# Fitting a nanobody to a bacterial amidase

The surface this nanobody covers on its target, a bacterial N-acetylmuramoyl-L-alanine amidase, is largely helical and bordered by a loop. Acidic side chains lie there among aromatic rings and neutral polar groups. All structures and outcomes below are computer predictions, based on how a model rates the interface, and none has been measured.

Target sequence: MGGRDPRRDRKRHSRAGGSGHVLHRAGPGRVRNDLLYQIRCLDHAPDRIVLHWTGGGPEPNPVDLSSYHALVGQSCRIYAGVPIAANMRRIPPQTSRSEYAAHTRGLNSWSVGVALCGMMGAKEGGPYGPHPITEEQMYTAIGLVAAMVRTAGLPVTAETVLTHWEVQRVMGVAQPGKWDITVLPWAPEITADEVGDWIRQHVSAAIISPTDYLPKIRPLSQTVRSPGGEAPWRKPLDSPHRAE

Starting nanobody (VHH, 126 residues): QVQLVESGGGLVQAGGSLRLSCAVSGRDSIFFAYGWFRQAPGKEREFVAGILRVGDSTYVADSAKGRFTISRDNAKNSVYLQMDSLKPEDTALYYCAAGRTVTASSLGLESRYSYWGQGTQVTVSS

A model of the two together, with the target as the first chain:
């Protein structure tokens, strides 16, 4: 699917014969493997992986897909967003946000953005709305991040695997109003200061024992019967991008 | 569910050593942290030492630092407390505990441990 550059005009590589290019296939293993392949193909490994939540519905919308490199739905499906290579460069300040994943203001260069879908209408301190992030969704994200870390050769430290909220505290880059990820809704006793450490502990565990973090795929969360079709909760062009 | 069984307690003279073992069975998980706690007669239960299942981060209470060492063997699903230079003040019932919500900064917080063994008695004679 999709074309190699010369083929758009001449010969479809997406033709029936198929090439070695794996894109847009259903199934979590194929999207995961594509994301890891993108990392292996980089000239320079990423400096870091930043974890987010979308602040939206249980599965990604077009704005989410244009804002992050990888996303995990509450179905525990993995989605590929912006190509990872788009951020594996110095990004000049005037660069159009359509040319890279704008997930962490002032730290998008060399950063992979991984987002958990959910937290629509969530308030800091609660309540967290109709789609709080889930334990299984988080374990899926941790398994993906562990595979990315191993593939990229990154250590697992607060400078290299961190939440959006930790960026200001660890890297000194201002992130006003960003509080993803400061809570684990299934384990509220874990404090905001602990969540990043908890995630890194589990990423390290997933490197050693990846089968404990395999996705438990669930049926897609369907829109409750709605006459109007797509909910207007995030219009792709009219809504501010939450991941800045 | 998860079961924790302590062993290795007993009577020892001051200055001696003991090694406590905690066998972990049932639905053990890489998500757990393990801790040793103790309760002397007439006193509140107190933290002794803790270890994360992955990453091998440990924390030892000040009263035991330099004398006690916590370790684990993931292949045997076991946690150990090596106790050296024992003092009569170390006399207590020693408990093994586990929790899923323990991080490096909360290894010493009893409320994060959800699973508990029955305890093993350590008595240090003067």
């Amino acid at each position: 699917m999709g074309g190699r550059d010369p083929r758009r005009d001449r010969k479809r590589h997406s033709r029936a014969g198929g090439s070695g290019h794996v894109l847009h296939r259903a199934g979590p293993g194929r999207v995961r493997n594509d994301l890891l392949y993108q990392i292996r193909c980089l000239d320079h490994a990423p400096d870091r992986i930043v974890l987010h939540w979308t602040g939206g519905g249980p599965e990604p919308n077009p704005v989410d897909l244009s804002s992050y490199h990888a996303l995990v739905g509450q179905s525990c499906r993995i989605y590929a967003g912006v190509p990872i290579a788009a951020n594996m460069r110095r990004i000049p300040p005037q660069t159009s946000r359509s040319e890279y994943a704008a997930h962490t203001r002032g730290l998008n260069s060399w950063s992979v953005g991984v987002a958990l879908c959910g937290m629509m209408g969530a308030k800091e301190g609660g309540p967290y709305g109709p789609h709080p992030i889930t334990e299984e969704q988080m374990y899926t994200a941790i398994g993906l991040v562990a595979a990315m870390v191993r593939t990229a050769g990154l250590p697992v430290t607060a400078e290299t695997v961190l939440t959006h909220w930790e960026v200001q505290r660890v890297m000194g880059v201002a992130q006003p109003g960003k509080w993803d990820i400061t809570v684990l809704p299934w384990a509220p006793e874990i404090t905001a200061d602990e969540v990043g450490d908890w995630i890194r502990q589990h990423v390290s565990a997933a490197i050693i024992s990846p089968t404990d973090y395999l996705p438990k795929i669930r049926p897609l969360s369907q829109t409750v019967r709605s006459p109007g079709g797509e909910a207007p909760w995030r219009k792709p062009l009219d809504s501010p991008h939450r991941a800045e | 569910q998860v079961q924790l069984v302590e062993s290795g307690g007993g009577l020892v003279q001051a200055g001696g050593s003991l090694r406590l073992s905690c066998a972990v069975s049932g639905r053990d998980s890489i998500f757990f942290a393990y801790g040793w706690f103790r309760q002397a007669p007439g006193k509140e239960r107190e933290f002794v030492a803790g270890i994360l299942r992955v990453g091998d981060s440990t924390y030892v209470a000040d009263s035991a630092k330099g004398r006690f060492t916590i370790s684990r063997d993931n292949a045997k699903n076991s946690v150990y407390l090596q106790m050296d230079s024992l003092k009569p003040e170390d006399t207590a019932l020693y408990y093994c505990a586990a929790g899923r919500t323990v991080t490096a900064s909360s290894l010493g917080l009893e409320s994060r441990y959800s699973y508990w063994g029955q305890g093993t008695q350590v008595t240090v004679s003067s």

Residues are numbered sequentially along each chain, not by an antibody scheme. At the start, all three binding loops touch the target. CDR1 lies against target H202, D212 and Y213, and CDR2 against Q201, S204 and A205. CDR3 reaches E135, E189, I190, E194, W198 and Q201. Each step modifies the baseline, the best design so far, and is compared with it.

## Step 1: F31K

With F31K in CDR1, computed binding goes down sharply. The binder's F31 rests against target H202 and Y213, whereas the lysine variant cannot be placed on the target with confidence. A flexible, charged chain is probably a poor substitute for a flat ring among other rings. The starting design remains the baseline.

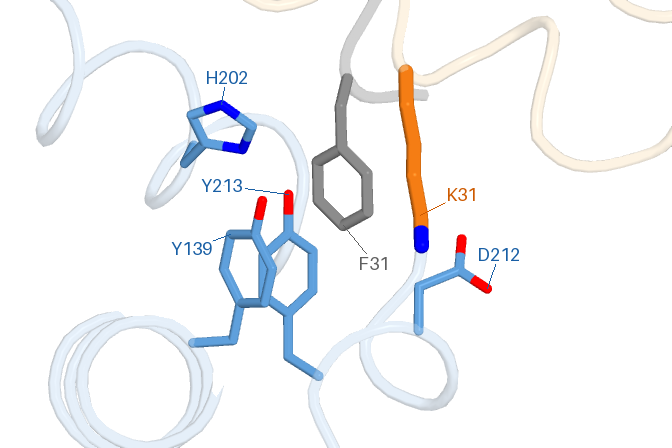
F31K, laid onto the earlier pose near target Y139, H202, D212 and Y213, with the old side chain gray, the new one orange and target residues blue. These views use one predicted model apiece and draw its polar contacts as dashes; the description keeps to bonds found in a majority of the models.

## Step 2: T103E/R112F

The CDR3 pair T103E/R112F sends computed binding far down, leaving no reliable pose. In the baseline, binder T103 hydrogen bonds to target E194 and touches W198. Binder R112 forms a salt bridge with E194 and a hydrogen bond to the E189 backbone. The pair removes a positive charge and adds a negative one beside a glutamate, which is plausibly unfavorable, though the two effects cannot be separated. Neither substitution is kept.

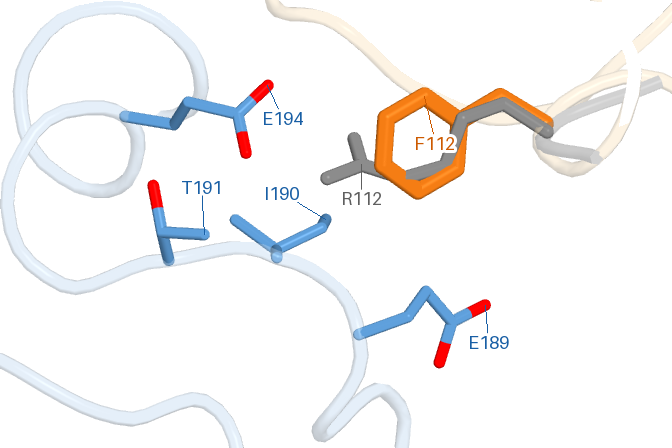
R112F, laid onto the earlier pose beside target E189, I190, T191 and E194.

## Step 3: T103K

Computed binding goes down steeply with T103K alone. Lysine could in principle pair with target E194, yet the model finds no convincing arrangement. The site beside target W198 may suit compact, neutral threonine better than a charged group of either sign. T103 stays.

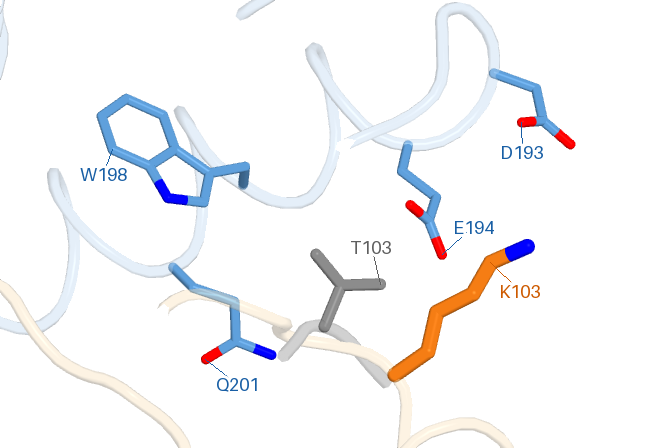
T103K with target D193, E194, W198 and Q201.

## Step 4: F31Y/V102L

Under F31Y/V102L, computed binding goes up. Binder Y31 keeps the contacts with target H202 and Y213, adds Y139, and hydrogen bonds to the D212 backbone, presumably through its new hydroxyl. In CDR3, V102 only grazes target Q201, while L102 makes a backbone hydrogen bond with it. Binder R53 in CDR2 also gains a backbone hydrogen bond with Q201 and settles against H202 and A205.

The ring survives and the loops appear to seat more closely, but neither substitution can take the credit alone. Both enter the baseline.

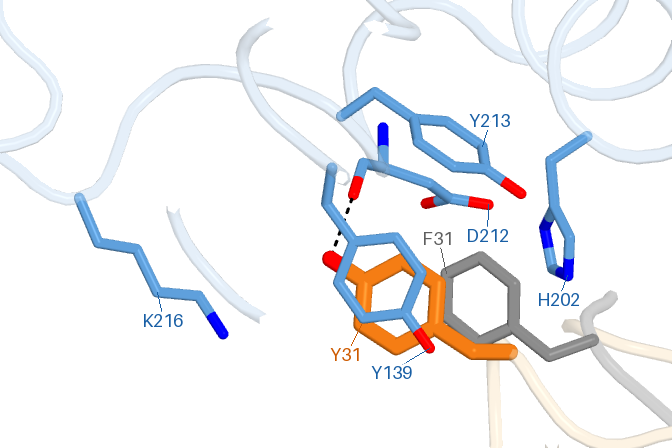
F31Y among target Y139, H202, D212, Y213 and K216.

## Step 5: L102I

L102I follows, and computed binding goes up. The backbone hydrogen bond with target Q201 is present before and after, so the contacts do not explain the gain. Isoleucine branches closer to the main chain than leucine and might steady CDR3 in a useful shape. I102 is carried forward.

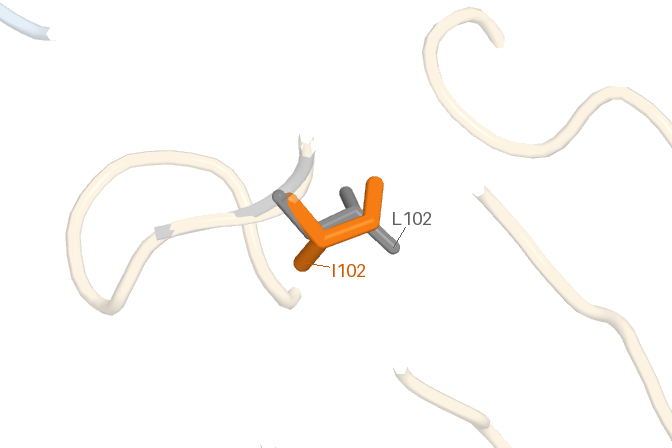
L102I, with no target residue close enough to be drawn.

## Step 6: Y31L/L52E

Combining Y31L with L52E takes computed binding a long way down, and no trustworthy pose emerges. Leucine lacks both the ring and the hydroxyl of binder Y31. In CDR2, glutamate replaces a hydrophobic contact with target Q201 and brings negative charge toward an already acidic surface. Either could be responsible, and the baseline stands.

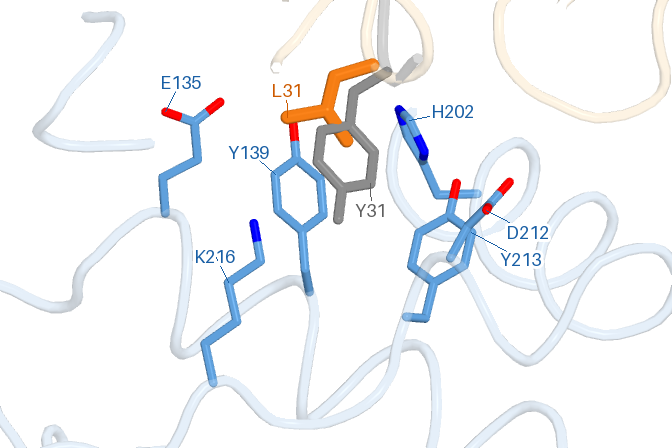
Y31L, laid onto the earlier pose near target E135, Y139, H202, D212, Y213 and K216.

## Step 7: I30R

I30R in CDR1 makes computed binding go down heavily. Binder I30 lies against target D212, so a salt bridge from arginine looks chemically possible, but the variant has no dependable pose. Isoleucine's compact hydrophobic shape may matter more here, perhaps by supporting the loop next to Y31. I30 is retained.

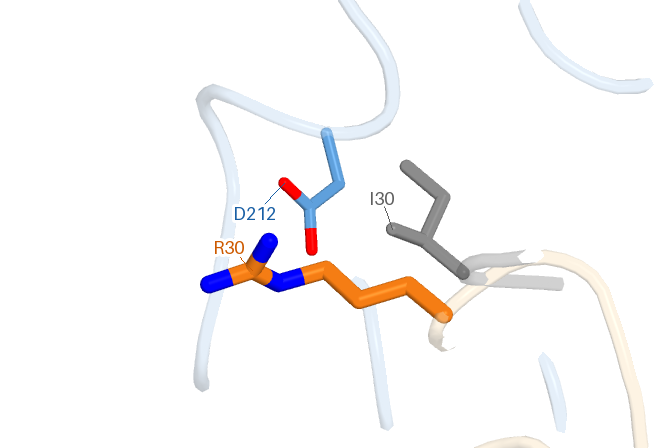
I30R, laid onto the earlier pose next to target D212.

## Step 8: Y31V/R112G

For Y31V/R112G, computed binding goes far down and the binder's placement becomes uncertain. Valine is probably too short to span target Y139, H202 and Y213 as tyrosine does. Glycine has no side chain to lie against target E189 or pair with E194. With two parts of the interface altered, the blame cannot be divided. Both substitutions are discarded.

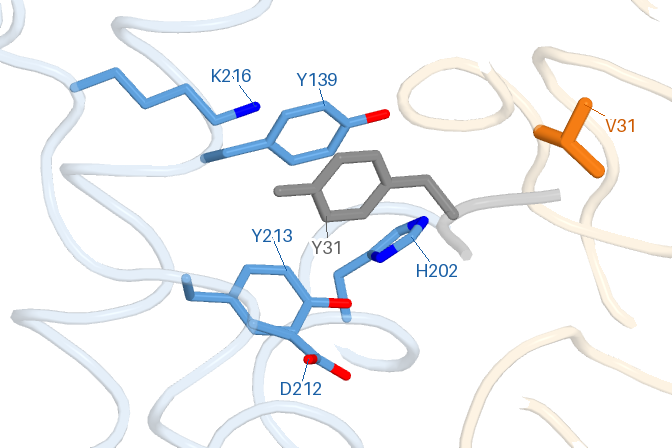
Y31V, laid onto the earlier pose among target Y139, H202, D212, Y213 and K216.

## Step 9: R100N

Computed binding goes down markedly on introducing R100N in CDR3. Binder R100 makes a salt bridge with target E135 and a backbone hydrogen bond with W198, while the asparagine variant yields no credible complex. Asparagine is shorter and neutral, so the result suggests that arginine's reach and charge matter here. The baseline keeps R100.

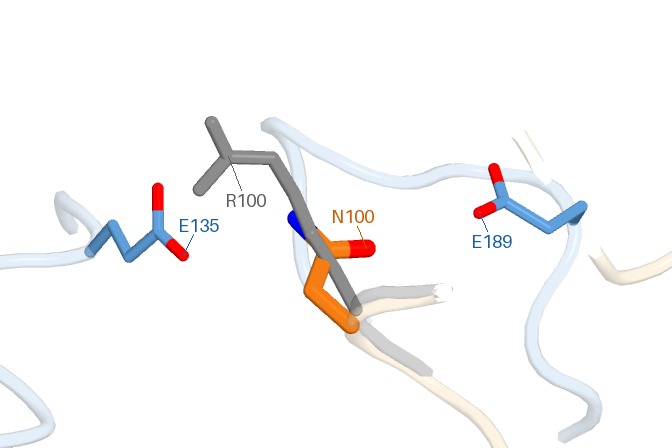
R100N, laid onto the earlier pose near target E135 and E189.

## Step 10: Y31S/T101V

With Y31S/T101V, computed binding goes down by a wide margin, and the model cannot settle on a pose. Serine retains a hydroxyl but lacks the ring that holds it out toward the target. Binder T101 in CDR3 hydrogen bonds to target E189 and touches I190; valine has a similar shape but no hydroxyl. Either loss could account for the result, and the pair is set aside.

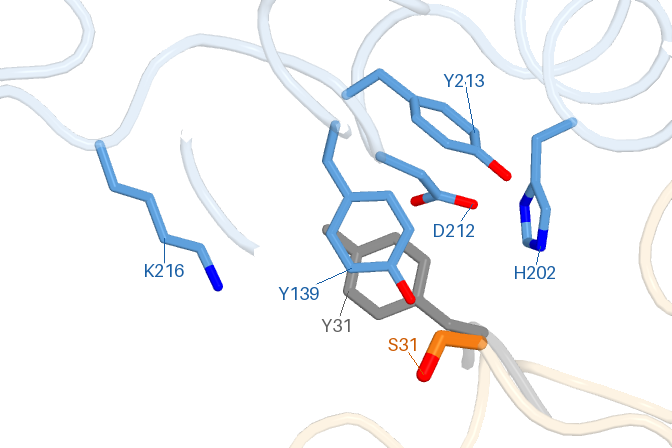
Y31S, laid onto the earlier pose near target Y139, H202, D212, Y213 and K216.

## Step 11: L52Y

L52Y makes computed binding go down. Tyrosine still touches target Q201, and binder R53 gains a hydrogen bond to Y213. However, R53 loses its backbone hydrogen bond with Q201, binder V54 leaves target S204, and binder S106 gives up its hydrogen bond to E194. The larger ring seems to displace its neighbors while adding no new partner of its own. L52 stays.

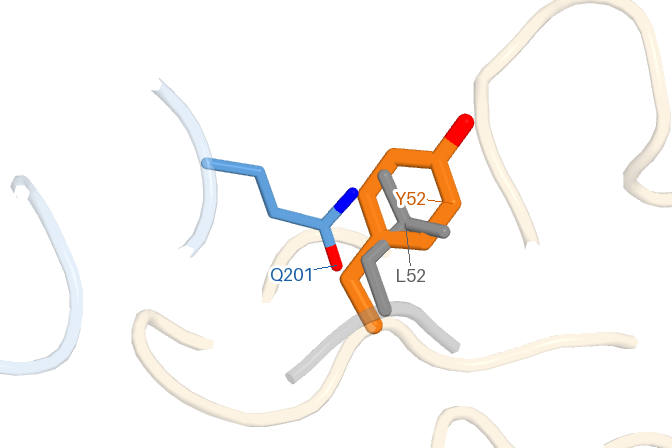
L52Y beside target Q201.

## Step 12: D28F

When D28F is made in CDR1, computed binding goes up. Binder D28 sits close to target E135, where the like charges should repel. Phenylalanine removes that charge and lies against target E135, E136 and Y139. Binder R27 gains a salt bridge with E136, and T101 comes to rest against E189.

There are costs: binder T103 and S106 lose their hydrogen bonds to E194, and R53 its backbone hydrogen bond with Q201. Relief of repulsion and the new packing apparently outweigh them. F28 joins the baseline.

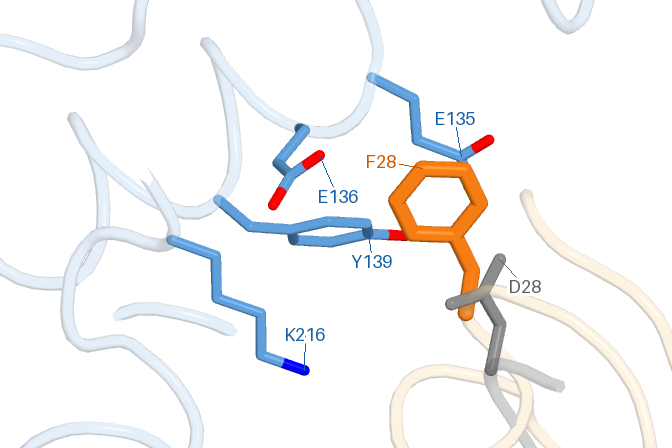
D28F with target E135, E136, Y139 and K216.

## Step 13: T103D/S114G

The CDR3 substitutions T103D/S114G drive computed binding far down, with no secure pose. Binder T103 still touches target W198, and aspartate would put negative charge near E194 and D197. Binder S114 only brushes target E189, but glycine could loosen the loop. The outcome fits the other charged replacements at position 103 without isolating this one. The baseline is unchanged.

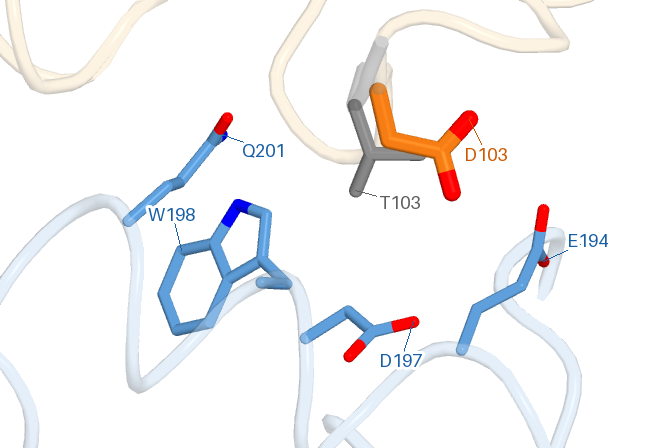
T103D, laid onto the earlier pose near target E194, D197, W198 and Q201.

## Step 14: Y31F/T101H

Computed binding goes down sharply with Y31F/T101H. Binder H101 keeps the hydrogen bond to target E189 and touches A187 and I190, but the pose shifts and F31 has no stable contact. Binder F32 meets target H202 and T103 regains its bond to E194, while R27 loses its salt bridge and F28 leaves E135 and E136.

Phenylalanine at position 31 does make contacts in the starting design, so the bulkier histidine may contribute to the shift, as may the missing tyrosine hydroxyl. Neither substitution is adopted.

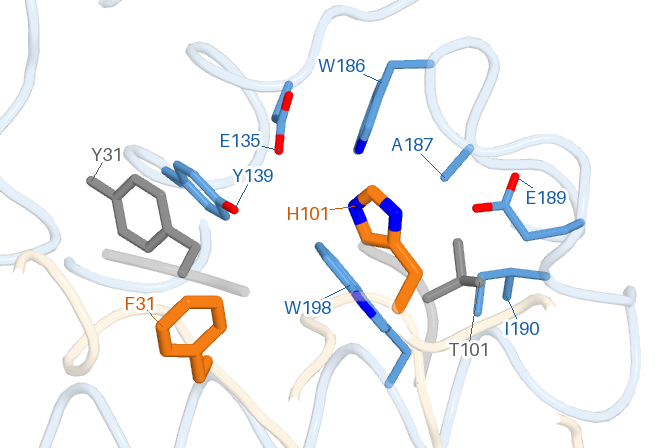
Y31F/T101H with target E135, Y139, W186, A187, E189, I190 and W198.

## The design with D28F/F31Y/V102I

The best design is the baseline from step 12. Its computed binding is far above that of the start, and its interface is predicted with confidence.

Final sequence: QVQLVESGGGLVQAGGSLRLSCAVSGRFSIYFAYGWFRQAPGKEREFVAGILRVGDSTYVADSAKGRFTISRDNAKNSVYLQMDSLKPEDTALYYCAAGRTITASSLGLESRYSYWGQGTQVTVSS

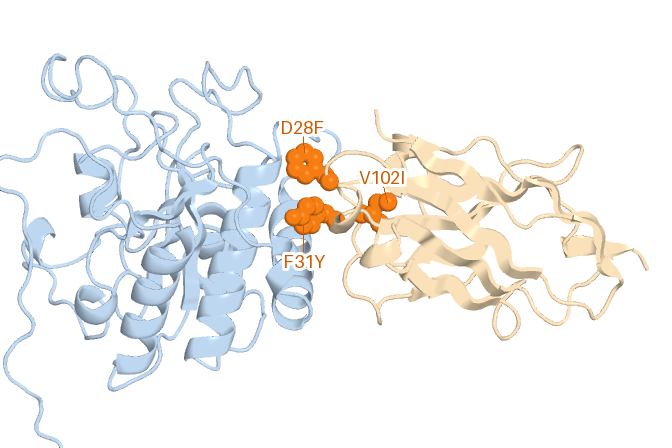
The final complex, with the target pale blue, the binder pale orange and side chains that differ from the start as orange spheres.

## What this target wants from a binder

The predictions favor aromatic side chains in CDR1: F28 against target E135, E136 and Y139, and Y31 against Y139, H202 and Y213, with a hydrogen bond to the D212 backbone. Between them, isoleucine is preferred to arginine at position 30.

Binder arginines pair with the target's acidic residues: R27 with E136, R53 with D212, R100 with E135 and R112 with E194. Of these, only R100 is tested on its own. The rest of the modelled interface favors compact, neutral side chains: T101 at target E189 and I190, I102 with its backbone bond at Q201, T103 on W198, and V54 on S204 and A205.

The predictions argue against an acid at binder position 28, nonaromatic residues at 31, either charge at 103, and tyrosine in place of L52. Positive charge is no general remedy for this acidic surface: placed at 30, 31 or 103, it sharply lowers computed binding.